# Tuning a nanobody against an archaeal DUF433 protein

The target is a DUF433 domain-containing protein from a Candidatus Woesearchaeota archaeon, and the binder is a nanobody. All structures and outcomes here are computed, so any verdict on binding is a prediction from a modeled interface, not a measurement.

Target sequence: MQQKIKQFKRITINPRIMVGKPVIKGTRIPVYVVLNMLGEGCDYNEIMKTYPDIKKEDILESLKFAAQFTNFEEIAV

Starting nanobody: QVQLQESGGGLVQPGGSLRLSCSASGSISSITYMGWYRQALGKQRELVANISSEGFPAYIDSVKGRFTISRDNAKNMVYLQMNSLKPEDTAVYFCNAARYDLEDDELLGDYWGQGTQVTVSS

Here is the predicted structure of the unmutated complex.
Amino acid sequence: MQQKIKQFKRITINPRIMVGKPVIKGTRIPVYVVLNMLGEGCDYNEIMKTYPDIKKEDILESLKFAAQFTNFEEIAV
Amino acid sequence: QVQLQESGGGLVQPGGSLRLSCSASGSISSITYMGWYRQALGKQRELVANISSEGFPAYIDSVKGRFTISRDNAKNMVYLQMNSLKPEDTAVYFCNAARYDLEDDELLGDYWGQGTQVTVSS
């Protein structure tokens, strides 16, 4: 249980930070900002140019983080 | 040290609007997030809205679409525009400024204003 949380080492979740929305660690940029930019057709270079503190690995981990919610058993019920 | 001063509270009818302001002074360059909390009589203080130094906002569901948080970094001000107010929005509203270590998510500073009363009478 606890070990699955550690696979998202680049993401912070704290109820007092952005109302508990996930944020890229080391930045103040919410994961949803990155995901929305990808969904609008931005590539990794455009995202990192817009937010220089974001690394490619942060973008990849944001995608992995979001993927876990699409595989959520209780949502499927 | 960070000092916060709220203003803009008051009495308003349901459906009305208020704009809260929070002035920040002191060692503010390291503040990570600013936000508004509220505390209704007999209830625990709850986070209402947060804004990062880059201007990304977040809201609790019950105020989303009615409240807008914004900041003016040049003036060190944070605002809460409250539209379509309801009696359940009645509370003391507190400005908060927080400094987090971005690497460890450790709370390094936590600063509060005195609060401003918002009353929505039905």
């Amino acid at each position: 249980m606890q070990q699955k949380i550690k696979q998202f080492k680049r993401i912070t979740i704290n109820p007092r930070i952005m109302v508990g929305k996930p944020v890229i660690k080391g930045t103040r940029i919410p994961v949803y900002v990155v995901l929305n930019m990808l969904g609008e057709g931005c590539d990794y270079n455009e995202i990192m140019k817009t937010y220089p503190d974001i690394k490619k690995e942060d973008i990849l981990e944001s995608l992995k983080f979001a993927a876990q919610f699409t595989n959520f058993e209780e949502i499927a019920v | 040290q960070v000092q916060l001063q709220e203003s803009g509270g008051g009495l308003v009818q349901p459906g009305g609007s208020l704009r809260l302001s929070c002035s920040a002074s002191g060692s503010i360059s390291s503040i990570t997030y600013m936000g508004w909390y509220r505390q209704a009589l007999g209830k625990q203080r709850e986070l209402v809205a947060n804004i990062s130094s880059e201007g990304f906002p977040a809201y609790i569901d019950s105020v989303k679409g009615r409240f807008t948080i914004s900041r003016d970094n040049a003036k060190n001000m944070v605002y809460l525009q409250m539209n379509s107010l309801k009696p359940e929005d009645t509370a003391v509203y507190f400005c908060n400024a927080a400094r987090y270590d971005l690497e460890d998510d450790e709370l390094l500073g936590d600063y509060w204003g005195q609060g401003t009363q918002v009353t929505v009478s039905s």

Numbering runs sequentially along each chain, not by an antibody scheme.

The starting design sits mostly on target loops. Binder Y37, N96 and D110 surround target R16, while binder T32, S53 and E54 meet target R28. Binder Y33, L47, A58 and Y100 cover the hydrophobic target stretch I17, M18 and V19. In CDR2, F56 rests against target I29, P30, V33 and Y51. Every substitution below is in the nanobody.

## Candidate 1: A58S + Y100A

A58 nestles against target M18, V19 and K21, and Y100 lies on target I17. The pair brings a large predicted loss, with no reliable binding pose. Adding a hydroxyl and removing a ring may both weaken hydrophobic contact, but their effects cannot be separated.

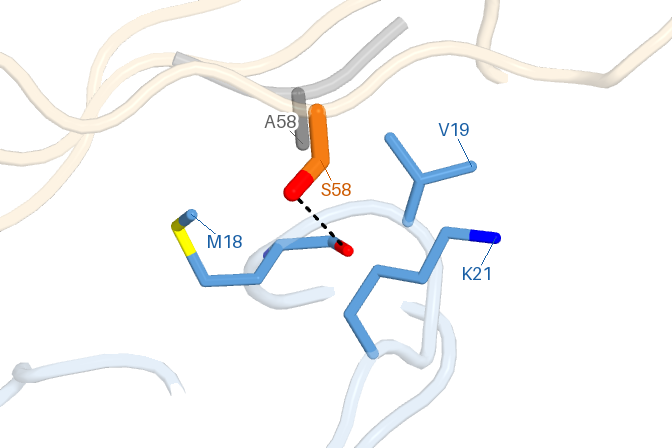
A58S beside target M18, V19 and K21, with the old side chain gray, the new one orange and target residues blue. Here and below, any dashes link polar atoms that lie close in one sampled model; only those that persist from model to model count as bonds in the text.

## Candidate 2: L107F + D110S

L107 grazes target R16, and D110 forms a salt bridge with it. The calculation disfavors this candidate and cannot place it with confidence. Serine cannot supply the lost charge, a plausible cause, though the bulkier phenylalanine may contribute.

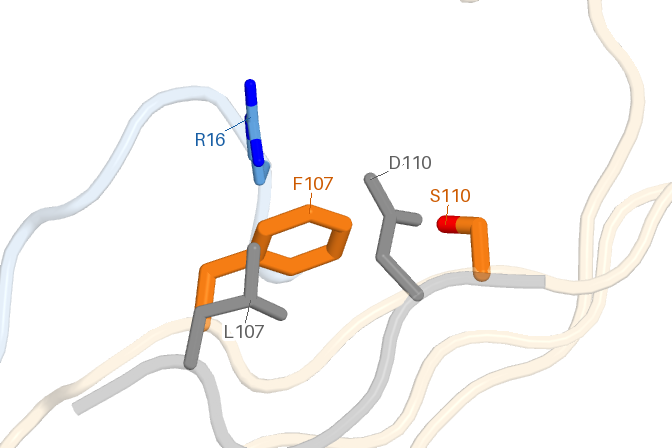
L107F and D110S with target R16.

## Candidate 3: F56L + Y100R

Two aromatics are replaced: F56, against target I29, P30, V33 and Y51, and Y100, against target I17. The predicted loss is large and the pose uncertain. Leucine may cover too little surface, and arginine may be unwelcome near the target's own R16.

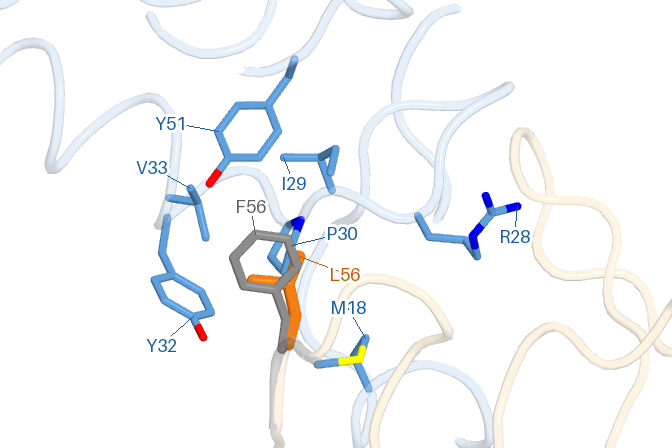
F56L laid onto the earlier design's pose, with target I29, P30, V33 and Y51.

## Candidate 4: L102S

L102, in CDR3, leans on target G26 and T27 and makes a backbone-to-backbone hydrogen bond with G26. Serine gives a predicted gain and is carried forward.

S102 only brushes G26, but its neighbors adjust. Binder D105 gains contact with target K25 and a hydrogen bond to the G26 backbone, and binder Y33 reaches target R28 as E54 loses contact there. A smaller, polar side chain may let the loop settle more comfortably.

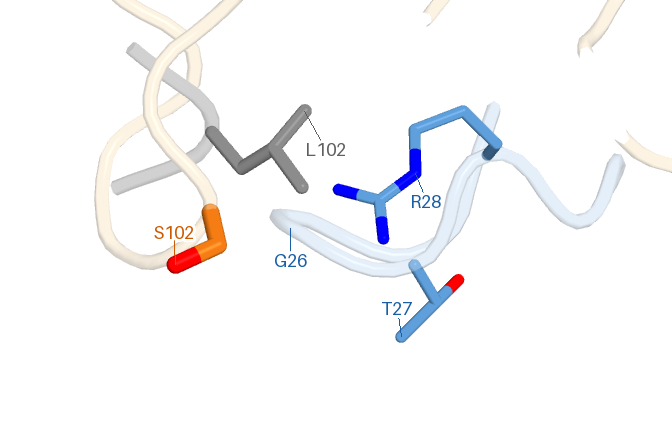
L102S with target G26, T27 and R28.

## Candidate 5: Y33F + A58G + D110E

Y33 now touches target I17, M18 and R28, A58 meets target M18, V19 and K21, and D110 pairs with target R16. These conservative-looking substitutions are strongly disfavored by the calculation, and no dependable pose emerges. The missing hydroxyl, missing methyl and longer acid are all suspects.

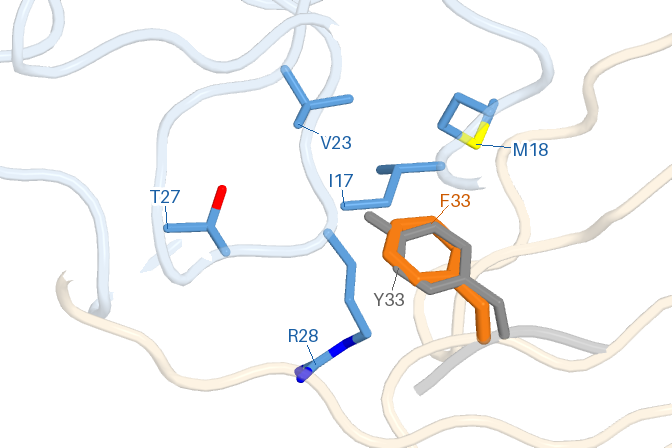
Y33F with target I17, M18 and R28.

## Candidate 6: F56L + D105G

F56 contacts target P30, V33 and Y51, while D105 touches target K25 and hydrogen-bonds to T12 and the G26 backbone. A large predicted loss follows, without a trustworthy pose. Glycine removes a polar side chain and may loosen CDR3. F56L has now featured in two losses, though never alone.

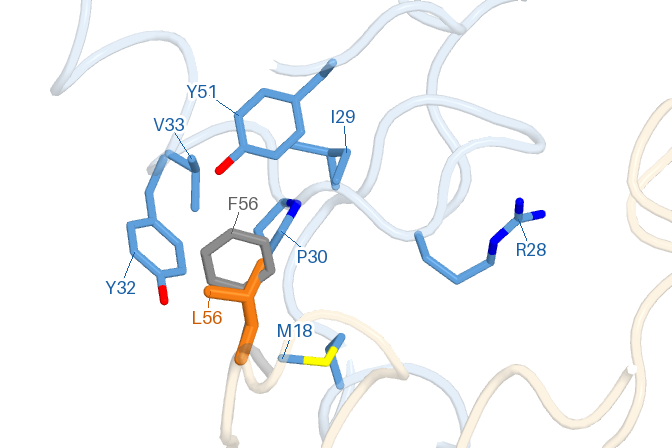
F56L laid onto the earlier design's pose, with target P30, V33 and Y51.

## Candidate 7: N50D + E54D

N50 touches target M18 and hydrogen-bonds to its backbone, and E54 rests on target I29. The calculation favors the pair, which becomes the best design so far.

D50 keeps both M18 interactions, and D54 forms a salt bridge with target R28. The shorter acid may position its charge better, and extra negative charge probably suits this basic surface. Neither substitution is tested alone.

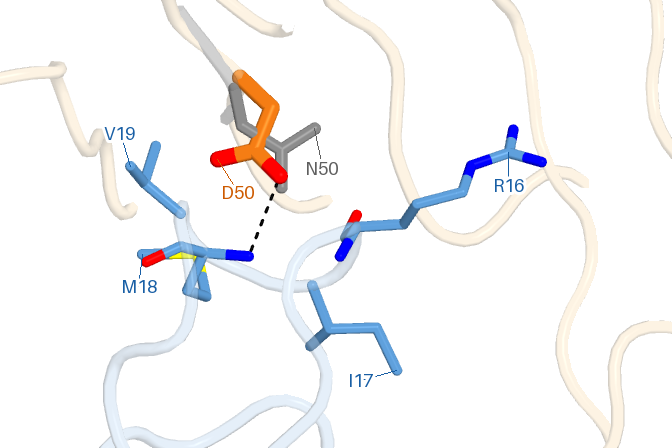
N50D with target R16, I17, M18 and V19.

## Candidate 8: A58P + Y59D + D105N

A58 sits against target M18, V19 and K21, Y59 skims V19, and D105 engages target T12, K25 and G26. The predicted loss is large, and the model finds no convincing arrangement. Proline could distort the CDR2 backbone, while the other substitutions put a charge near V19 and remove one near K25.

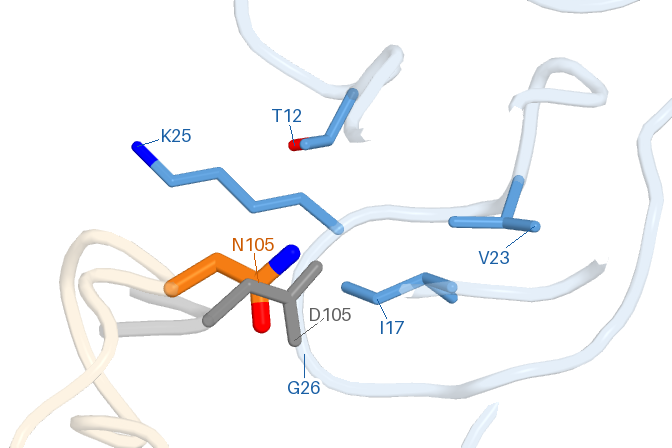
D105N with target T12, K25 and G26.

## Candidate 9: Y33W + Y100F

Both tyrosines touch target I17, and Y33 also meets M18 and R28. Exchanging them for other aromatics is disfavored by the calculation.

W33 keeps its partners and adds target V23, F100 stays on I17, and binder D50 gains a hydrogen bond to the target V19 backbone. These contacts do not explain the loss.

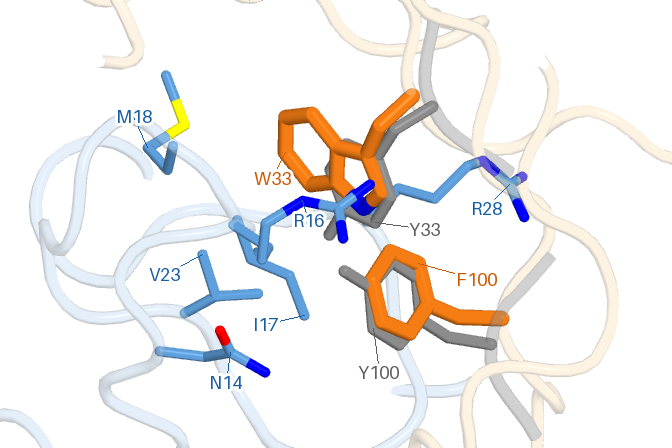
Y33W and Y100F with target I17, M18, V23 and R28.

## Candidate 10: D50E + S102P

D50 lies against target M18 and bonds to its backbone, while S102 lightly touches target G26. Together the substitutions produce a large predicted loss.

E50 retains the hydrogen bond but not the close packing, P102 still brushes G26, and binder L47 loses contact with target R16. Glutamate may be too long here, or proline may restrict CDR3.

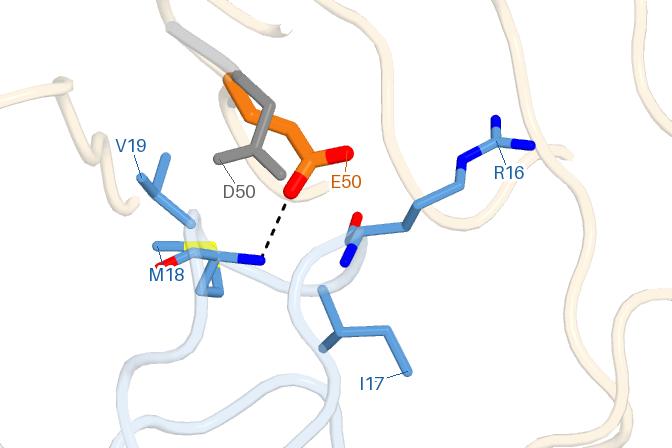
D50E with target R16, M18 and V19.

## Candidate 11: N96L + S102K + D110N

N96 hydrogen-bonds to target R16, D110 makes a salt bridge with it, and S102 skims target G26. The calculation strongly disfavors the trio and leaves its pose unresolved. Stripping polar and charged partners from R16 is a likely cost, as is adding lysine near a basic patch.

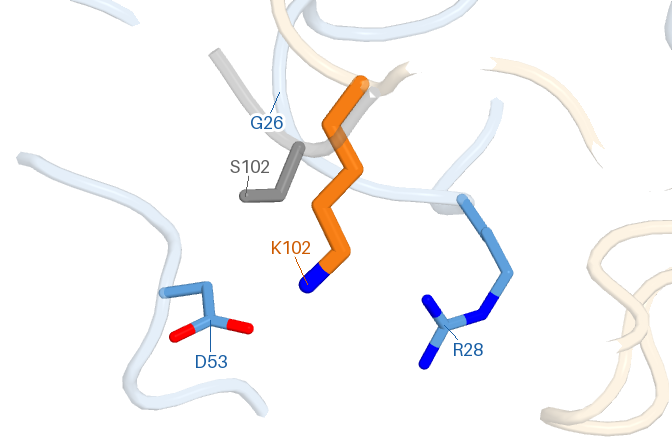
S102K with target G26, R28 and D53.

## Candidate 12: Y33F + D110E

Y33 spans target I17, M18 and R28, and D110 pairs with target R16. Even without the A58G of candidate 5, the predicted loss is large.

F33 and E110 preserve those contacts, but binder N96 loses its hydrogen bond to R16. The longer acid may disturb the arrangement around the arginine, although the tyrosine hydroxyl could also matter.

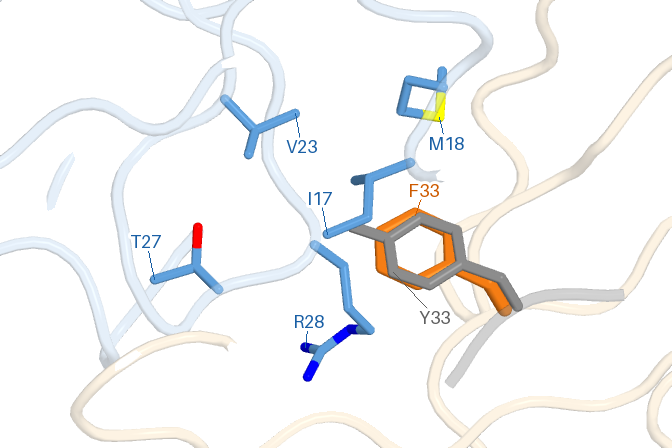
Y33F with target I17, M18 and R28.

## Candidate 13: Y100L

Y100 has a single partner, target I17. On its own, this substitution causes a large predicted loss.

L100 still touches I17 and binder S52 gains contact with target R28, but binder L47 and D105 lose contact with target R16 and K25, respectively. Hydrophobicity alone seems insufficient, and the tyrosine may help position the surrounding interface.

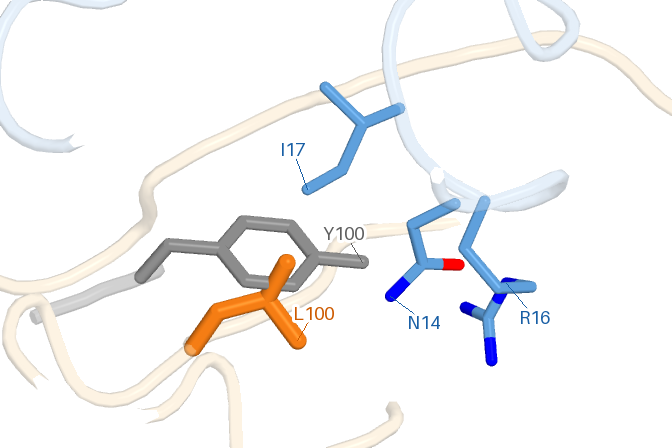
Y100L with target N14, R16 and I17.

## Candidate 14: T32D + A98L

T32 rests on target R28, and A98 just reaches target R16. The prediction is essentially unchanged, so neither substitution is kept.

D32 adds a salt bridge to R28 and L98 presses against R16. Binder D54 gains contact with target I29, while D105 loses packing against target T12. An extra salt bridge may add little where R28 already has an acidic partner.

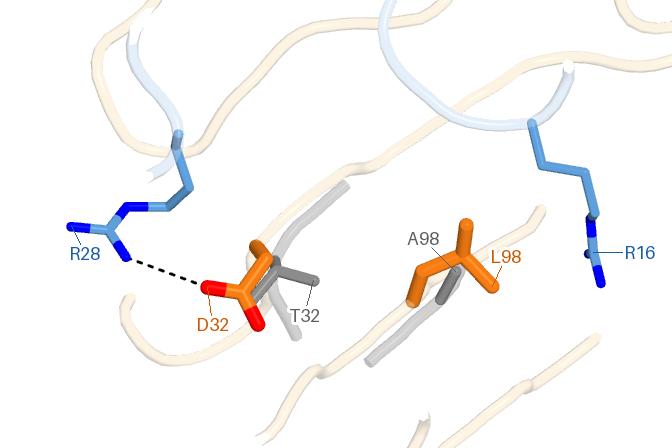
T32D and A98L with target R16 and R28.

## Candidate 15: Y59I + A98L + D104T

All three residues make only glancing contact: Y59 with target V19, A98 with target R16 and D104 with target K25. The result is a predicted gain, and all three substitutions carry forward.

L98 and binder Y37 now lie against R16, I59 grazes V19 and K21, and T104 has no persistent target contact. Binder D50 and P57 gain hydrogen bonds to the target V19 backbone and Y32, respectively, while D105 loses its K25 contact and its bonds to T12 and G26. Snugger enclosure of R16 may help, but A98L also appeared in the neutral candidate 14, so it cannot take the credit alone.

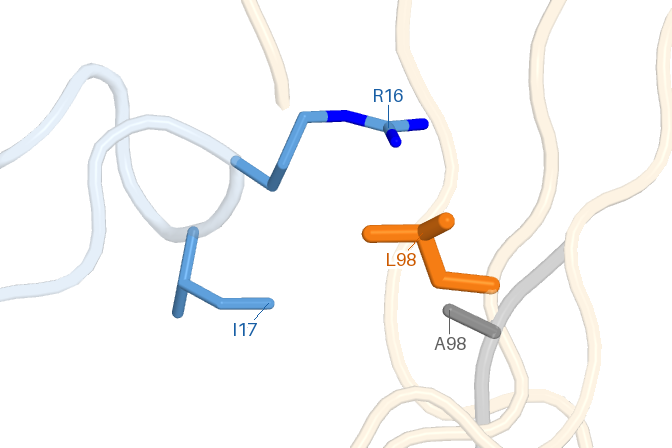
A98L with target R16 and I17.

## Candidate 16: E103D

E103 lies against target G26. Shortening it makes no appreciable predicted difference, and glutamate stays. D103 only brushes target K25 and G26, and binder D105 loses contact with target T12, suggesting that this edge tolerates small shifts.

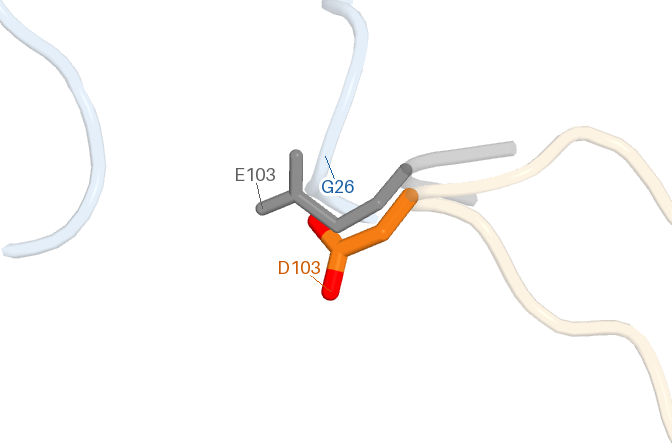
E103D with target G26.

## Candidate 17: P57V + I59M + Y100G

The P57 backbone hydrogen-bonds to target Y32, I59 skims target V19 and K21, and Y100 covers target I17. The calculation strongly disfavors the combination and gives no credible pose. Losing Y100 is a likely cause given candidate 13, though replacing proline may also loosen CDR2.

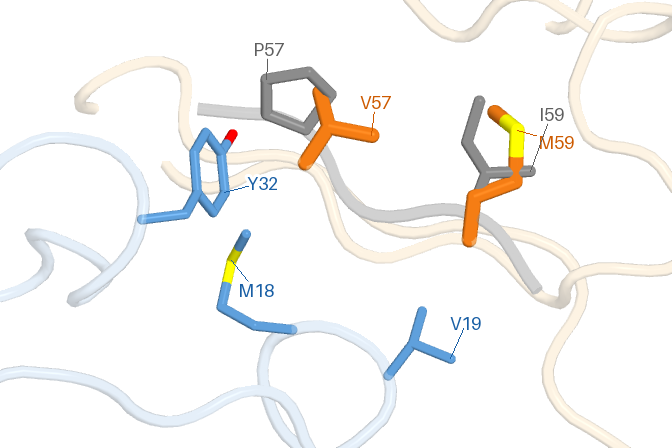
P57V and I59M laid onto the earlier design's pose, with target M18, V19 and Y32.

## What this target wants

The best design overall is candidate 15, carrying N50D + E54D + Y59I + A98L + L102S + D104T. It shows a large predicted gain over the start and has a confidently modeled interface, in which S102 hydrogen-bonds to the backbone of target G26 and T27.

Final nanobody: QVQLQESGGGLVQPGGSLRLSCSASGSISSITYMGWYRQALGKQRELVADISSDGFPAIIDSVKGRFTISRDNAKNMVYLQMNSLKPEDTAVYFCNALRYDSETDELLGDYWGQGTQVTVSS

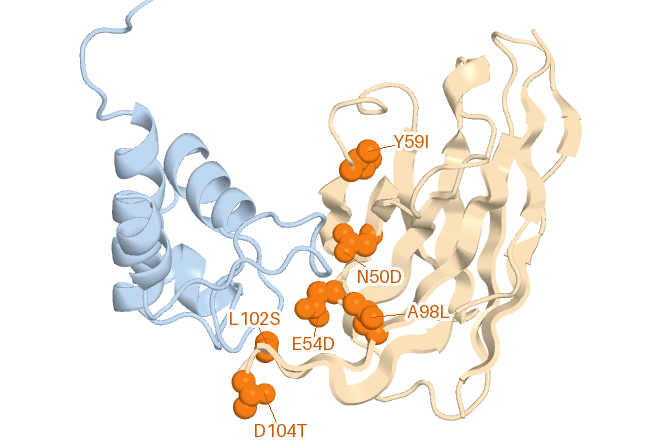
The final complex, with the target pale blue, the binder pale orange and side chains that differ from the start as orange spheres.

The predictions favor surrounding the target's two interface arginines with well-placed partners. Target R16 takes a salt bridge from binder D110, hydrogen bonds from Y37 and N96, and nonpolar contact from L47, L98 and L107. Target R28 pairs with binder D54 and S53, and adding another acid brings no evident benefit.

Over target I17, M18 and V19, the calculation favors binder tyrosines at 33 and 100, a small alanine at 58 and a short acid at 50 that bonds to the backbone. Binder F56 covers target I29, P30, V33 and Y51, while small, polar S102 suits the G26 loop.

The clearest thing to avoid is replacing Y100. Changing Y33, F56, A58, D105 or D110, lengthening D50, or adding positive charge also accompanies predicted losses, though only ever in combinations. Across this surface, the predictions appear to reward exact side-chain fit more than added contacts.